Mutating a minibinder against a NifU domain

The target is the NIF system FeS cluster assembly NifU N-terminal domain-containing protein from Katanobacteria.

Target sequence: MTDTLYKDEFLFHYKNQHNNKSLKIKSHVGKDVNSSCGDEISIELEVKDGIIKDVGYSSSGCIISTGAISILSDFIIGKNLDFVDKLNEDEYIKLLGIDLTFARRKCALVGFTALKNSLNKNEKK

Starting binder: SPSDLSERRMDLIATLVEDALNKGMRPAEADFIEEIFSDAERDGELEEMKRRSPRLRALYERFRRYMRAQAQ

Folding the sequences together gives this model.
């Protein structure tokens, strides 16, 4: 039996949609929409003392964007907000562990952009 | 048991394919699903997966019909 974990982990995240929920305390909120395909992801963070305590998101996106935000949301819980603010696109893509064609990359970035928007002071209103 | 992981994988794949087919397949989704099945075929696992999971076999056939229609 072949146990190729790279796709298996992504499939698991897509099915279970870790942290797909609303938060009671939302200190940061961000959203992004991929206008090409209409994928939309909203993300909420509870941050205390510079640490991400909890994450919630909603996704109306495709399997790629939904699996990706599930992975990203799990990764950032417990991280320092400054670390997440400095996380770049290439580091994020490597975290997903799937090969990204141009189309897959655009879908995968919707949640990452929503997260980055949540860290922008102008988005906090 | 060893068979639990394979069955879980087949269920995960079936769920992903079913969701994409039901919601209106996007190009990135079709591409990703094709890769999953192509990898399974290359690894010699595809026919066994279809035999062990009637649900996955049915969804595979729905996916192949979808892909043939797109090629037209």
């Amino acid at each position: 039996m072949t146990d190729t974990l790279y796709k298996d982990e992504f499939l698991f995240h897509y099915k279970n949609q870790h942290n797909n929920k609303s938060l009671k305390i939302k200190s940061h909120v961000g959203k992004d929409v991929n206008s090409s395909c209409g994928d939309e992801i909203s993300i909420e963070l509870e941050v205390k003392d510079g640490i991400i305590k909890d994450v919630g998101y909603s996704s109306s996106g495709c399997i790629i964007s939904t699996g990706a935000i599930s992975i990203l949301s799990d990764f950032i819980i417990g991280k320092n907000l400054d670390f997440v603010d400095k996380l770049n696109e290439d580091e994020y893509i490597k975290l997903l562990g799937i090969d990204l064609t141009f189309a897959r990359r655009k879908c995968a970035l919707v949640g990452f952009t929503a997260l980055k928007n949540s860290l922008n002071k102008n988005e906090k209103k | 048991s060893p068979s639990d992981l394979s069955e879980r994988r087949m269920d995960l794949i079936a769920t992903l394919v079913e969701d994409a087919l039901n919601k209106g397949m996007r190009p990135a989704e079709a591409d990703f699903i094709e890769e999953i099945f192509s990898d399974a075929e290359r690894d010699g696992e595809l026919e066994e997966m279809k035999r062990r999971s009637p649900r996955l076999r049915a969804l595979y056939e729905r996916f192949r019909r979808y892909m043939r229609a797109q090629a037209q």

All structures and binding outcomes here are predictions, and none is backed by experiment.

What happens if the binder takes K to R at position 23, in its first helix, and R to F at position 26, in a loop? Predicted binding is about the same, so the starting design remains the parent, the best design so far. R23, like the lysine, only grazes the target. F26 gives up a salt bridge to target D39 but lies against C37 as well as C62, perhaps an even trade.

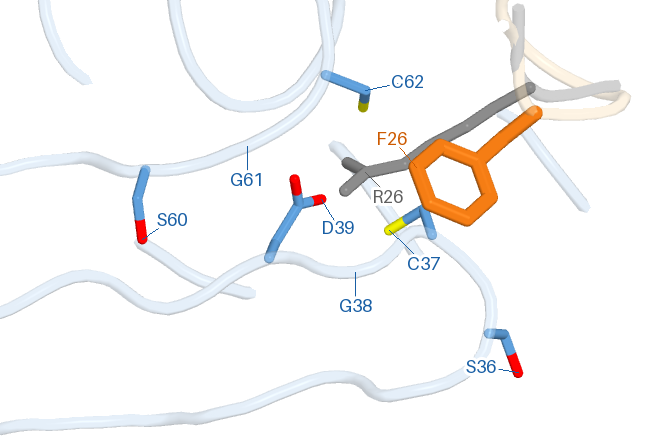
R to F at position 26, with the old side chain gray, the new one orange and target residues, including C37, D39 and C62, blue. Only one of the repeated predictions is pictured each time, with dashes for its possible hydrogen bonds; the discussion ignores those that don't recur across predictions.

What about D to E at position 31, in the second helix? The calculation has no real preference, and the parent stays. Both acids form a salt bridge and a backbone hydrogen bond with target R104. The longer glutamate also reaches target T101, to no evident benefit.

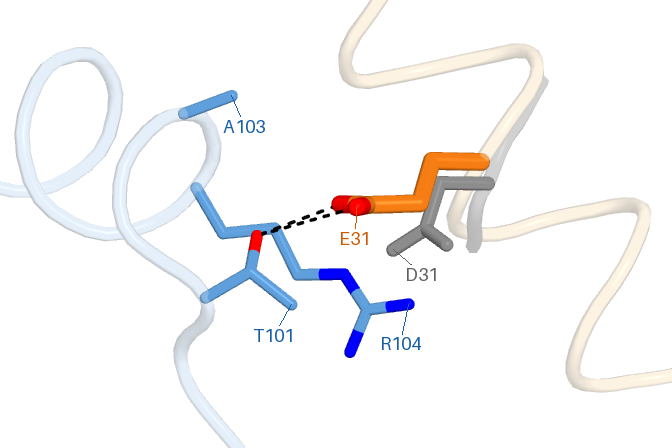
D to E at position 31, beside target T101, A103 and R104.

How does E to W at position 35, a turn farther along, fare? It is predicted to impair binding and is dropped. The glutamate forms salt bridges with target K7 and R104, despite the acidic D99 nearby. With tryptophan, the binder cannot be placed confidently, which suggests that this basic patch needs an opposite charge more than a large ring.

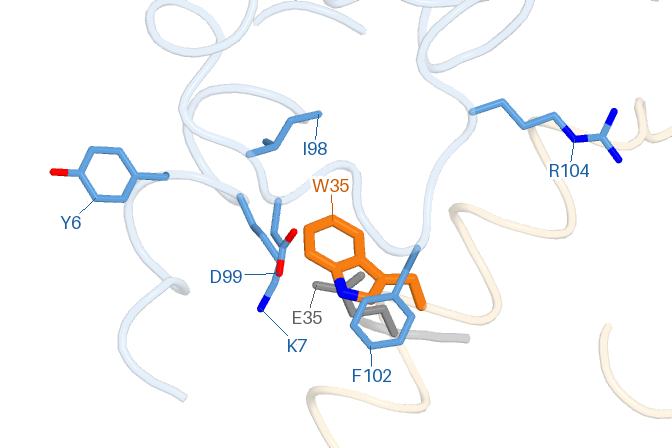
E to W at position 35, among target K7, I98, D99 and R104.

And D to F at position 19, in the first helix? This variant is a poorer predicted binder. The aspartate rests against target Y14 and hydrogen bonds to it. Phenylalanine cannot make that bond, a plausible cause, though the variant yields no reliable complex to inspect.

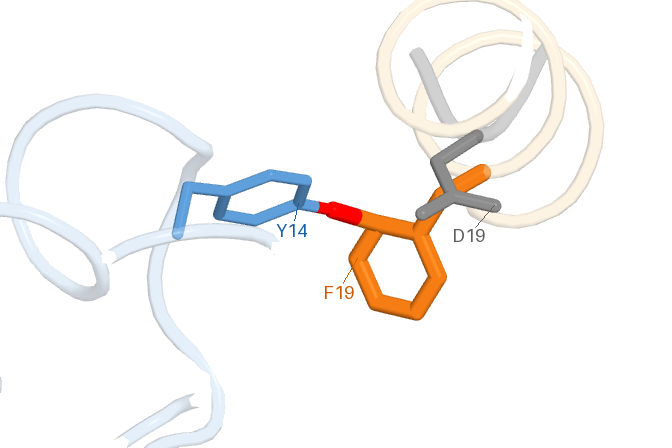
D to F at position 19, next to target Y14.

What does I to Y at position 13, in the same helix, do? It is predicted to improve binding, and the variant becomes the parent. Isoleucine hardly reaches target L11, whereas tyrosine packs against it and hydrogen bonds to target D8. Binder F32 also gains contact with L11. Covering this leucine may outweigh the contacts lost by binder L12, L16 and D31.

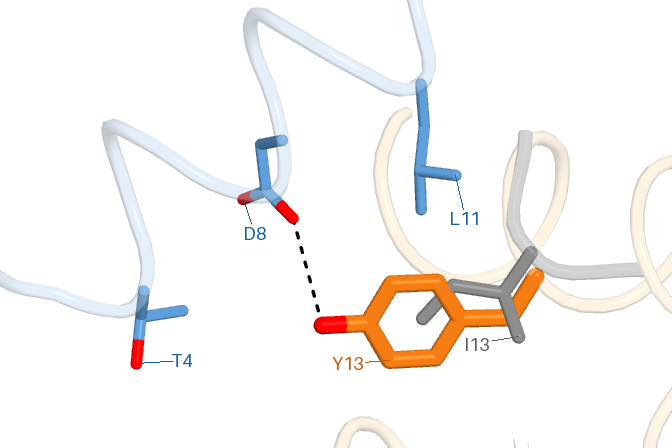
I to Y at position 13, with target T4, D8 and L11.

What follows from R to M at position 9, one turn earlier? Predicted affinity is far lower, so the arginine stays. It lies against target D8 and forms a salt bridge with it. Methionine is also long but has no charge, and no dependable binding arrangement emerges. The charge pair probably anchors this end of the helix.

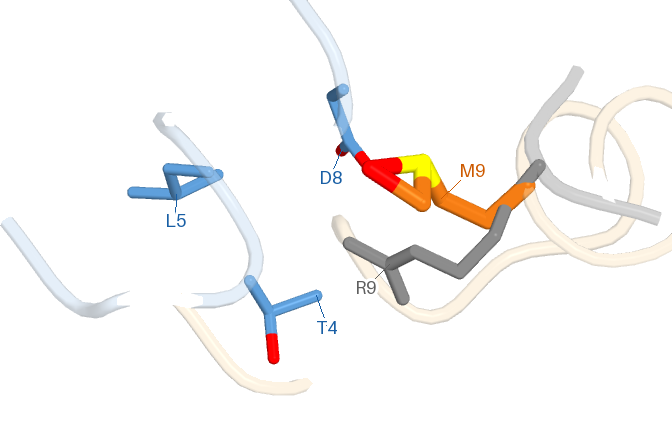
R to M at position 9, near target T4, L5 and D8.

Does T to V at position 15, also in the first helix, make a difference? Predicted affinity is essentially unchanged, and the mutation is not adopted. Replacing a hydroxyl with a methyl turns a glancing contact with target K15 into packing. Meanwhile, binder Y13 loses its bond to target D8, and binder F32 its contact with target L11.

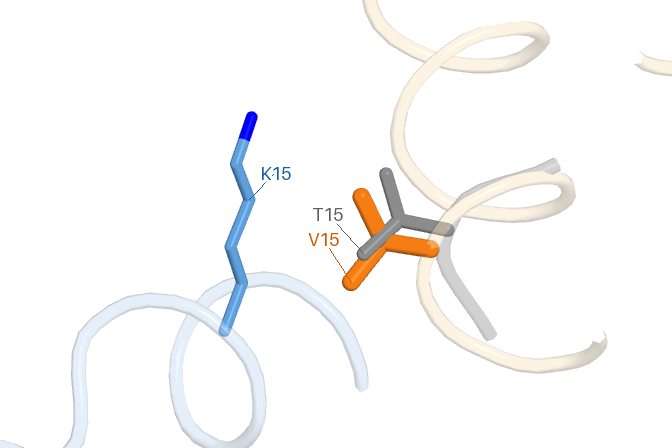
T to V at position 15, beside target K15.

How about F to I at position 32, in the second helix? The calculation disfavors it. The phenylalanine sits among target F10, L11, I64, I98 and R104, while isoleucine reaches only I64 and R104. The smaller, branched side chain seems to underfill this largely hydrophobic hollow.

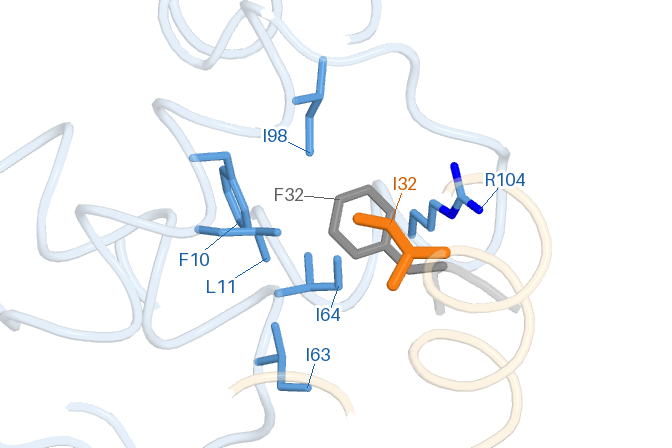
F to I at position 32, among target F10, L11, I64, I98 and R104.

What comes of A to V at position 28, in the same helix? It is predicted to boost binding and is carried forward. Valine keeps the alanine's contacts with target A103 and R104 and adds C107, possibly filling spare room. Farther away, binder R8 engages target E9 and F12, and binder T15 meets target K15, so the gain may not be purely local. It comes even though binder Y13 loses its hydrogen bond and F32 parts from target L11.

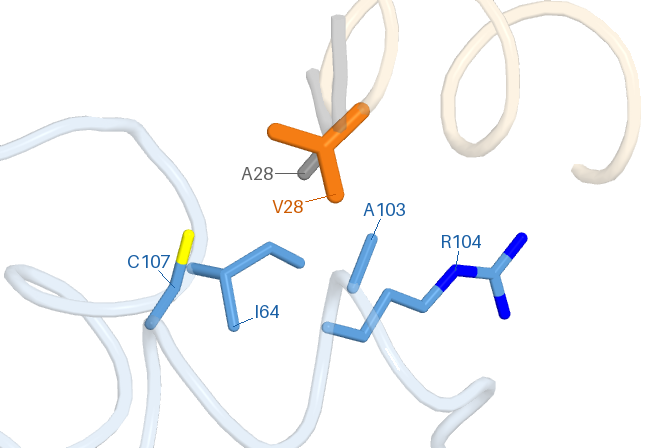
A to V at position 28, with target A103, R104 and C107.

What if K to I at position 23 is combined with I to F at position 36, in the second helix? Predicted affinity is lower, and neither is kept. Position 23 loses its faint touch on target Y14, while F36 retains contact with target L11 and adds K7. These contacts do not explain the decline, and neither mutation can be singled out.

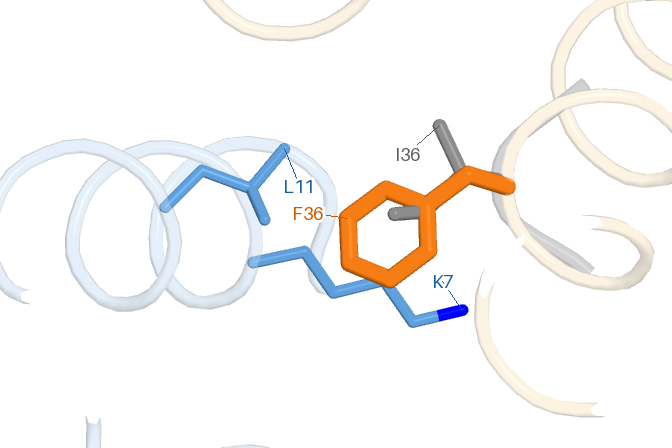
I to F at position 36, beside target K7 and L11.

Where does D to E at position 19 lead? Predicted binding stays level, and the aspartate is retained. Glutamate preserves the hydrogen bond to target Y14 and adds packing against it, with some contacts shifting elsewhere. Set beside the phenylalanine result, this suggests that a polar partner for Y14 matters more than its exact length.

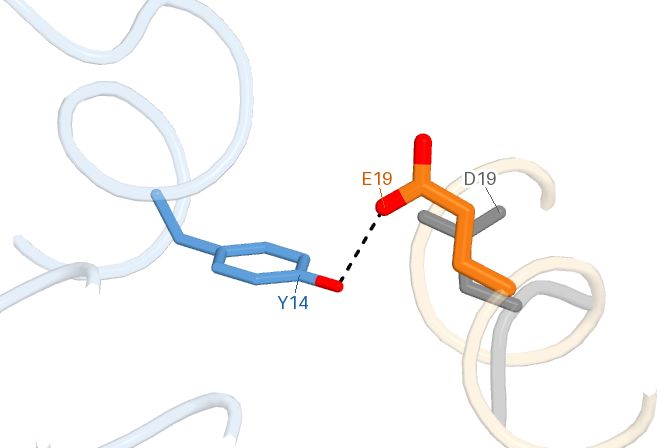
D to E at position 19, next to target Y14.

What would you expect from D to L at position 31? It is predicted to diminish binding. Leucine hydrogen bonds to target R104 through its backbone but cannot replace the salt bridge. Elsewhere, binder D19 loses its bond to target Y14 as binder Y13 regains its own to target D8. Since glutamate is tolerated here, the missing charge is the likely cause.

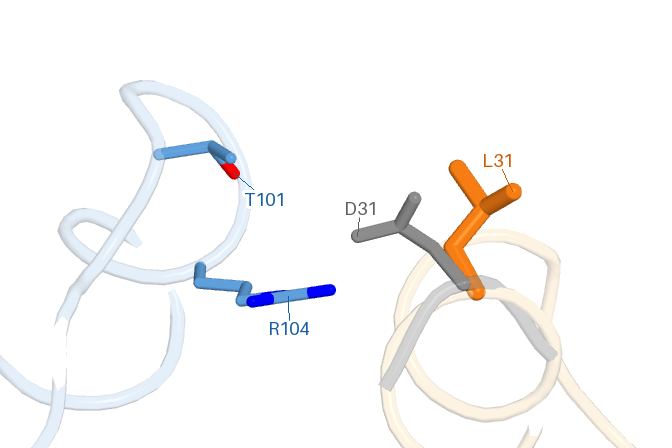
D to L at position 31, with target T101 and R104.

How do T to V at position 15 and R to K at position 26 fare together? The variant is a better predicted binder and takes over as parent. V15 packs against target K15, as the threonine does by now. K26 keeps the salt bridge to target D39 and trades packing on C62 for a hydrogen bond to the backbone of C37. Valine alone makes no difference in an earlier parent, which hints at the lysine, but no variant isolates it.

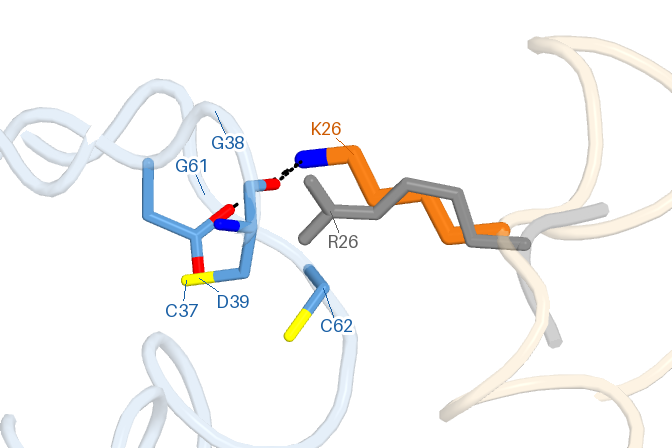
R to K at position 26, near target C37, D39 and C62.

What is the effect of E to N at position 29, in the second helix? It is disfavored by the calculation. Both residues lie against target C62 and I63 and hydrogen bond to the backbone of I63, so the local contacts offer little explanation. The lost charge may matter, or the loss of binder K26's bond to target C37, despite new packing by binder L16 and V28.

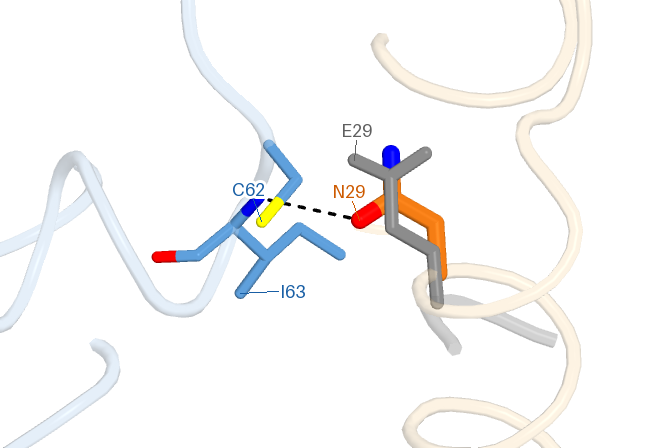
E to N at position 29, beside target C62 and I63.

And K to R at position 23 with F to Y at position 32? The pair is predicted to impair binding and is set aside. R23 gains a hydrogen bond to target Y14, while Y32 keeps target I63, I64 and R104 but loses I98. A hydroxyl may sit poorly in that hydrophobic hollow, although the effects of the two mutations cannot be separated.

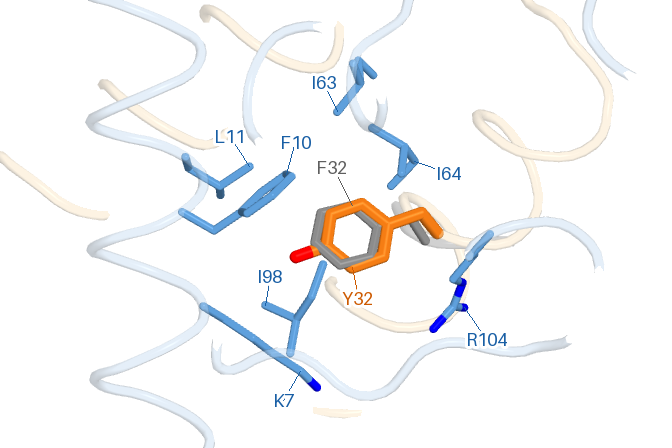
F to Y at position 32, among target I63, I64, I98 and R104.

What does D to N at position 19 bring? Predicted affinity is much the same, and the parent stands. The neutral amide still hydrogen bonds to target Y14, and binder L16 takes over the packing against that ring. Taken together, the variants at this position point to hydrogen bonding, more than charge, as the requirement.

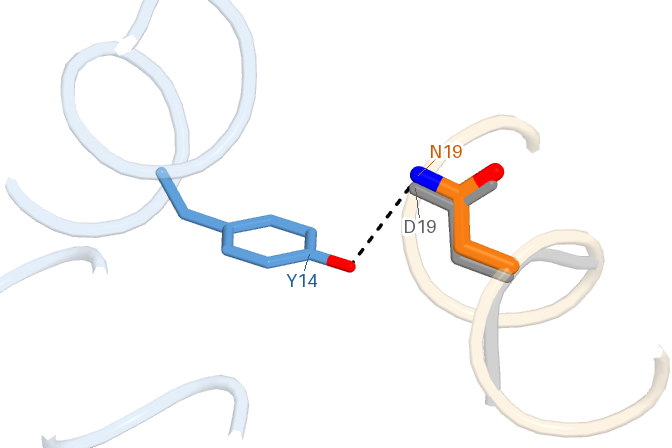
D to N at position 19, next to target Y14.

How does the binder respond to R to H at position 9? It becomes a poorer predicted binder. Histidine keeps the contact with target T4 but offers D8 a hydrogen bond in place of packing and a salt bridge. Being shorter and mostly uncharged, it is probably only a partial substitute, in keeping with the larger loss for methionine.

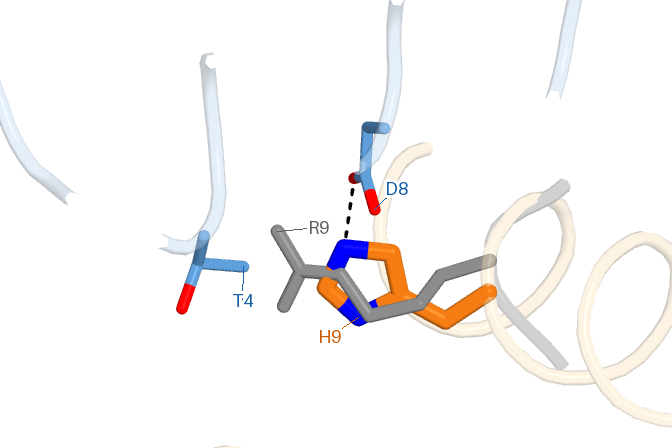
R to H at position 9, with target T4 and D8.

What about E to K at position 29 together with F to I at position 32? Predicted affinity is far lower, and the variant has no trustworthy placement on the target. In the parent, E29 bonds to the backbone of target I63, and F32 packs on I63, I64, I98 and R104. Isoleucine is already disfavored alone, and reversing the charge at position 29 may compound the damage.

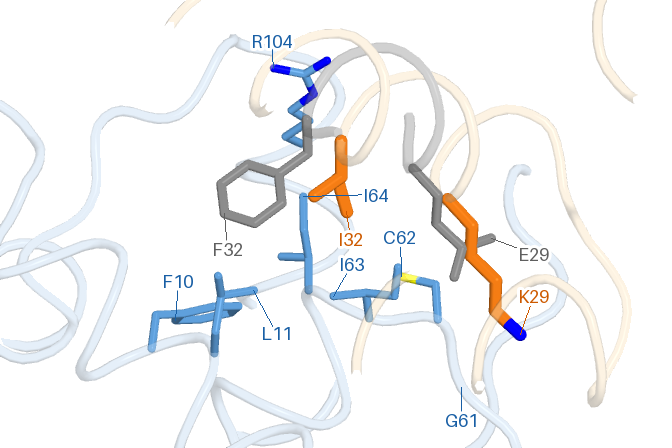
F to I at position 32 and E to K at position 29, near target C62, I63, I64 and R104.

What happens with L to A at position 16, in the first helix? It is favored by the calculation and is kept. Leucine packs against target L11 and I63, whereas alanine only brushes them and Y14, and binder F32 gains contact with target K7. The contacts do not readily explain the gain, though a smaller side chain might let its neighbors settle more comfortably.

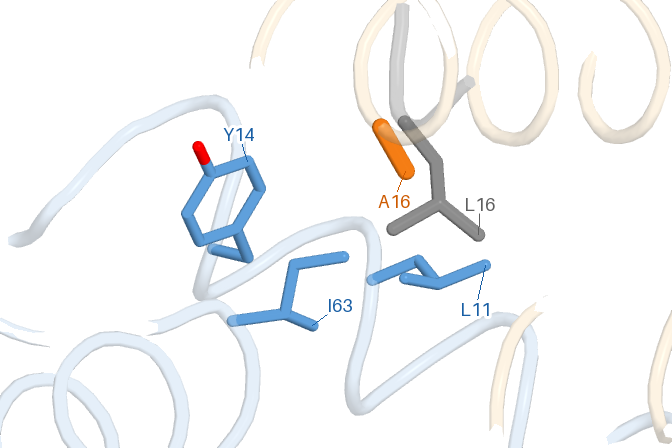
L to A at position 16, with target L11, Y14 and I63.

This last variant is the best overall, a far better predicted binder than the starting design, with a confidently modelled interface. It carries I to Y at position 13, T to V at 15, L to A at 16, R to K at 26 and A to V at 28.

Final binder: SPSDLSERRMDLYAVAVEDALNKGMKPVEADFIEEIFSDAERDGELEEMKRRSPRLRALYERFRRYMRAQAQ

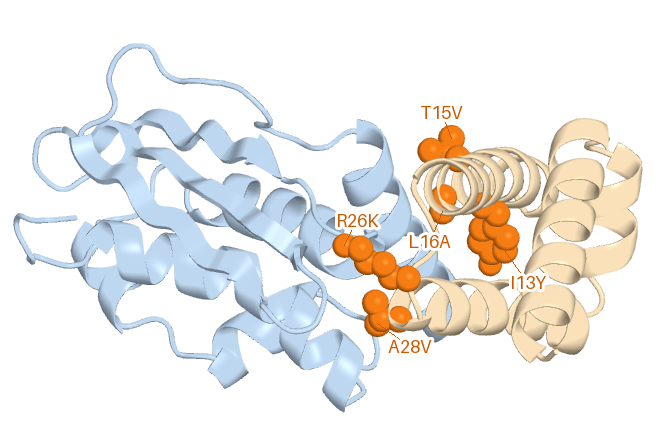
The final complex, with the target pale blue, the binder pale orange and the side chains that differ from the start as orange spheres.

So what does this target want from a binder? The predictions favor a well-fitted hydrophobic center: phenylalanine at position 32 against target I63, I64 and I98, tyrosine at 13 over target L11, and valine at 28 against target A103 and R104. Bulk is not always favored, since alanine outdoes leucine at 16.

Around that center, they favor complementary polar groups: arginine at 9 for target D8, an acid at 31 for target R104, glutamate at 35 for target K7 and R104, and glutamate at 29 by the backbone of target I63. Position 19 accepts aspartate, glutamate or asparagine as a hydrogen bond partner for target Y14. Lysine at 26, facing target D39, is favored in company with valine at 15.

The predictions argue against removing the charges at binder positions 9, 29, 31 and 35, putting phenylalanine at 19, or shrinking the ring at 32 to isoleucine.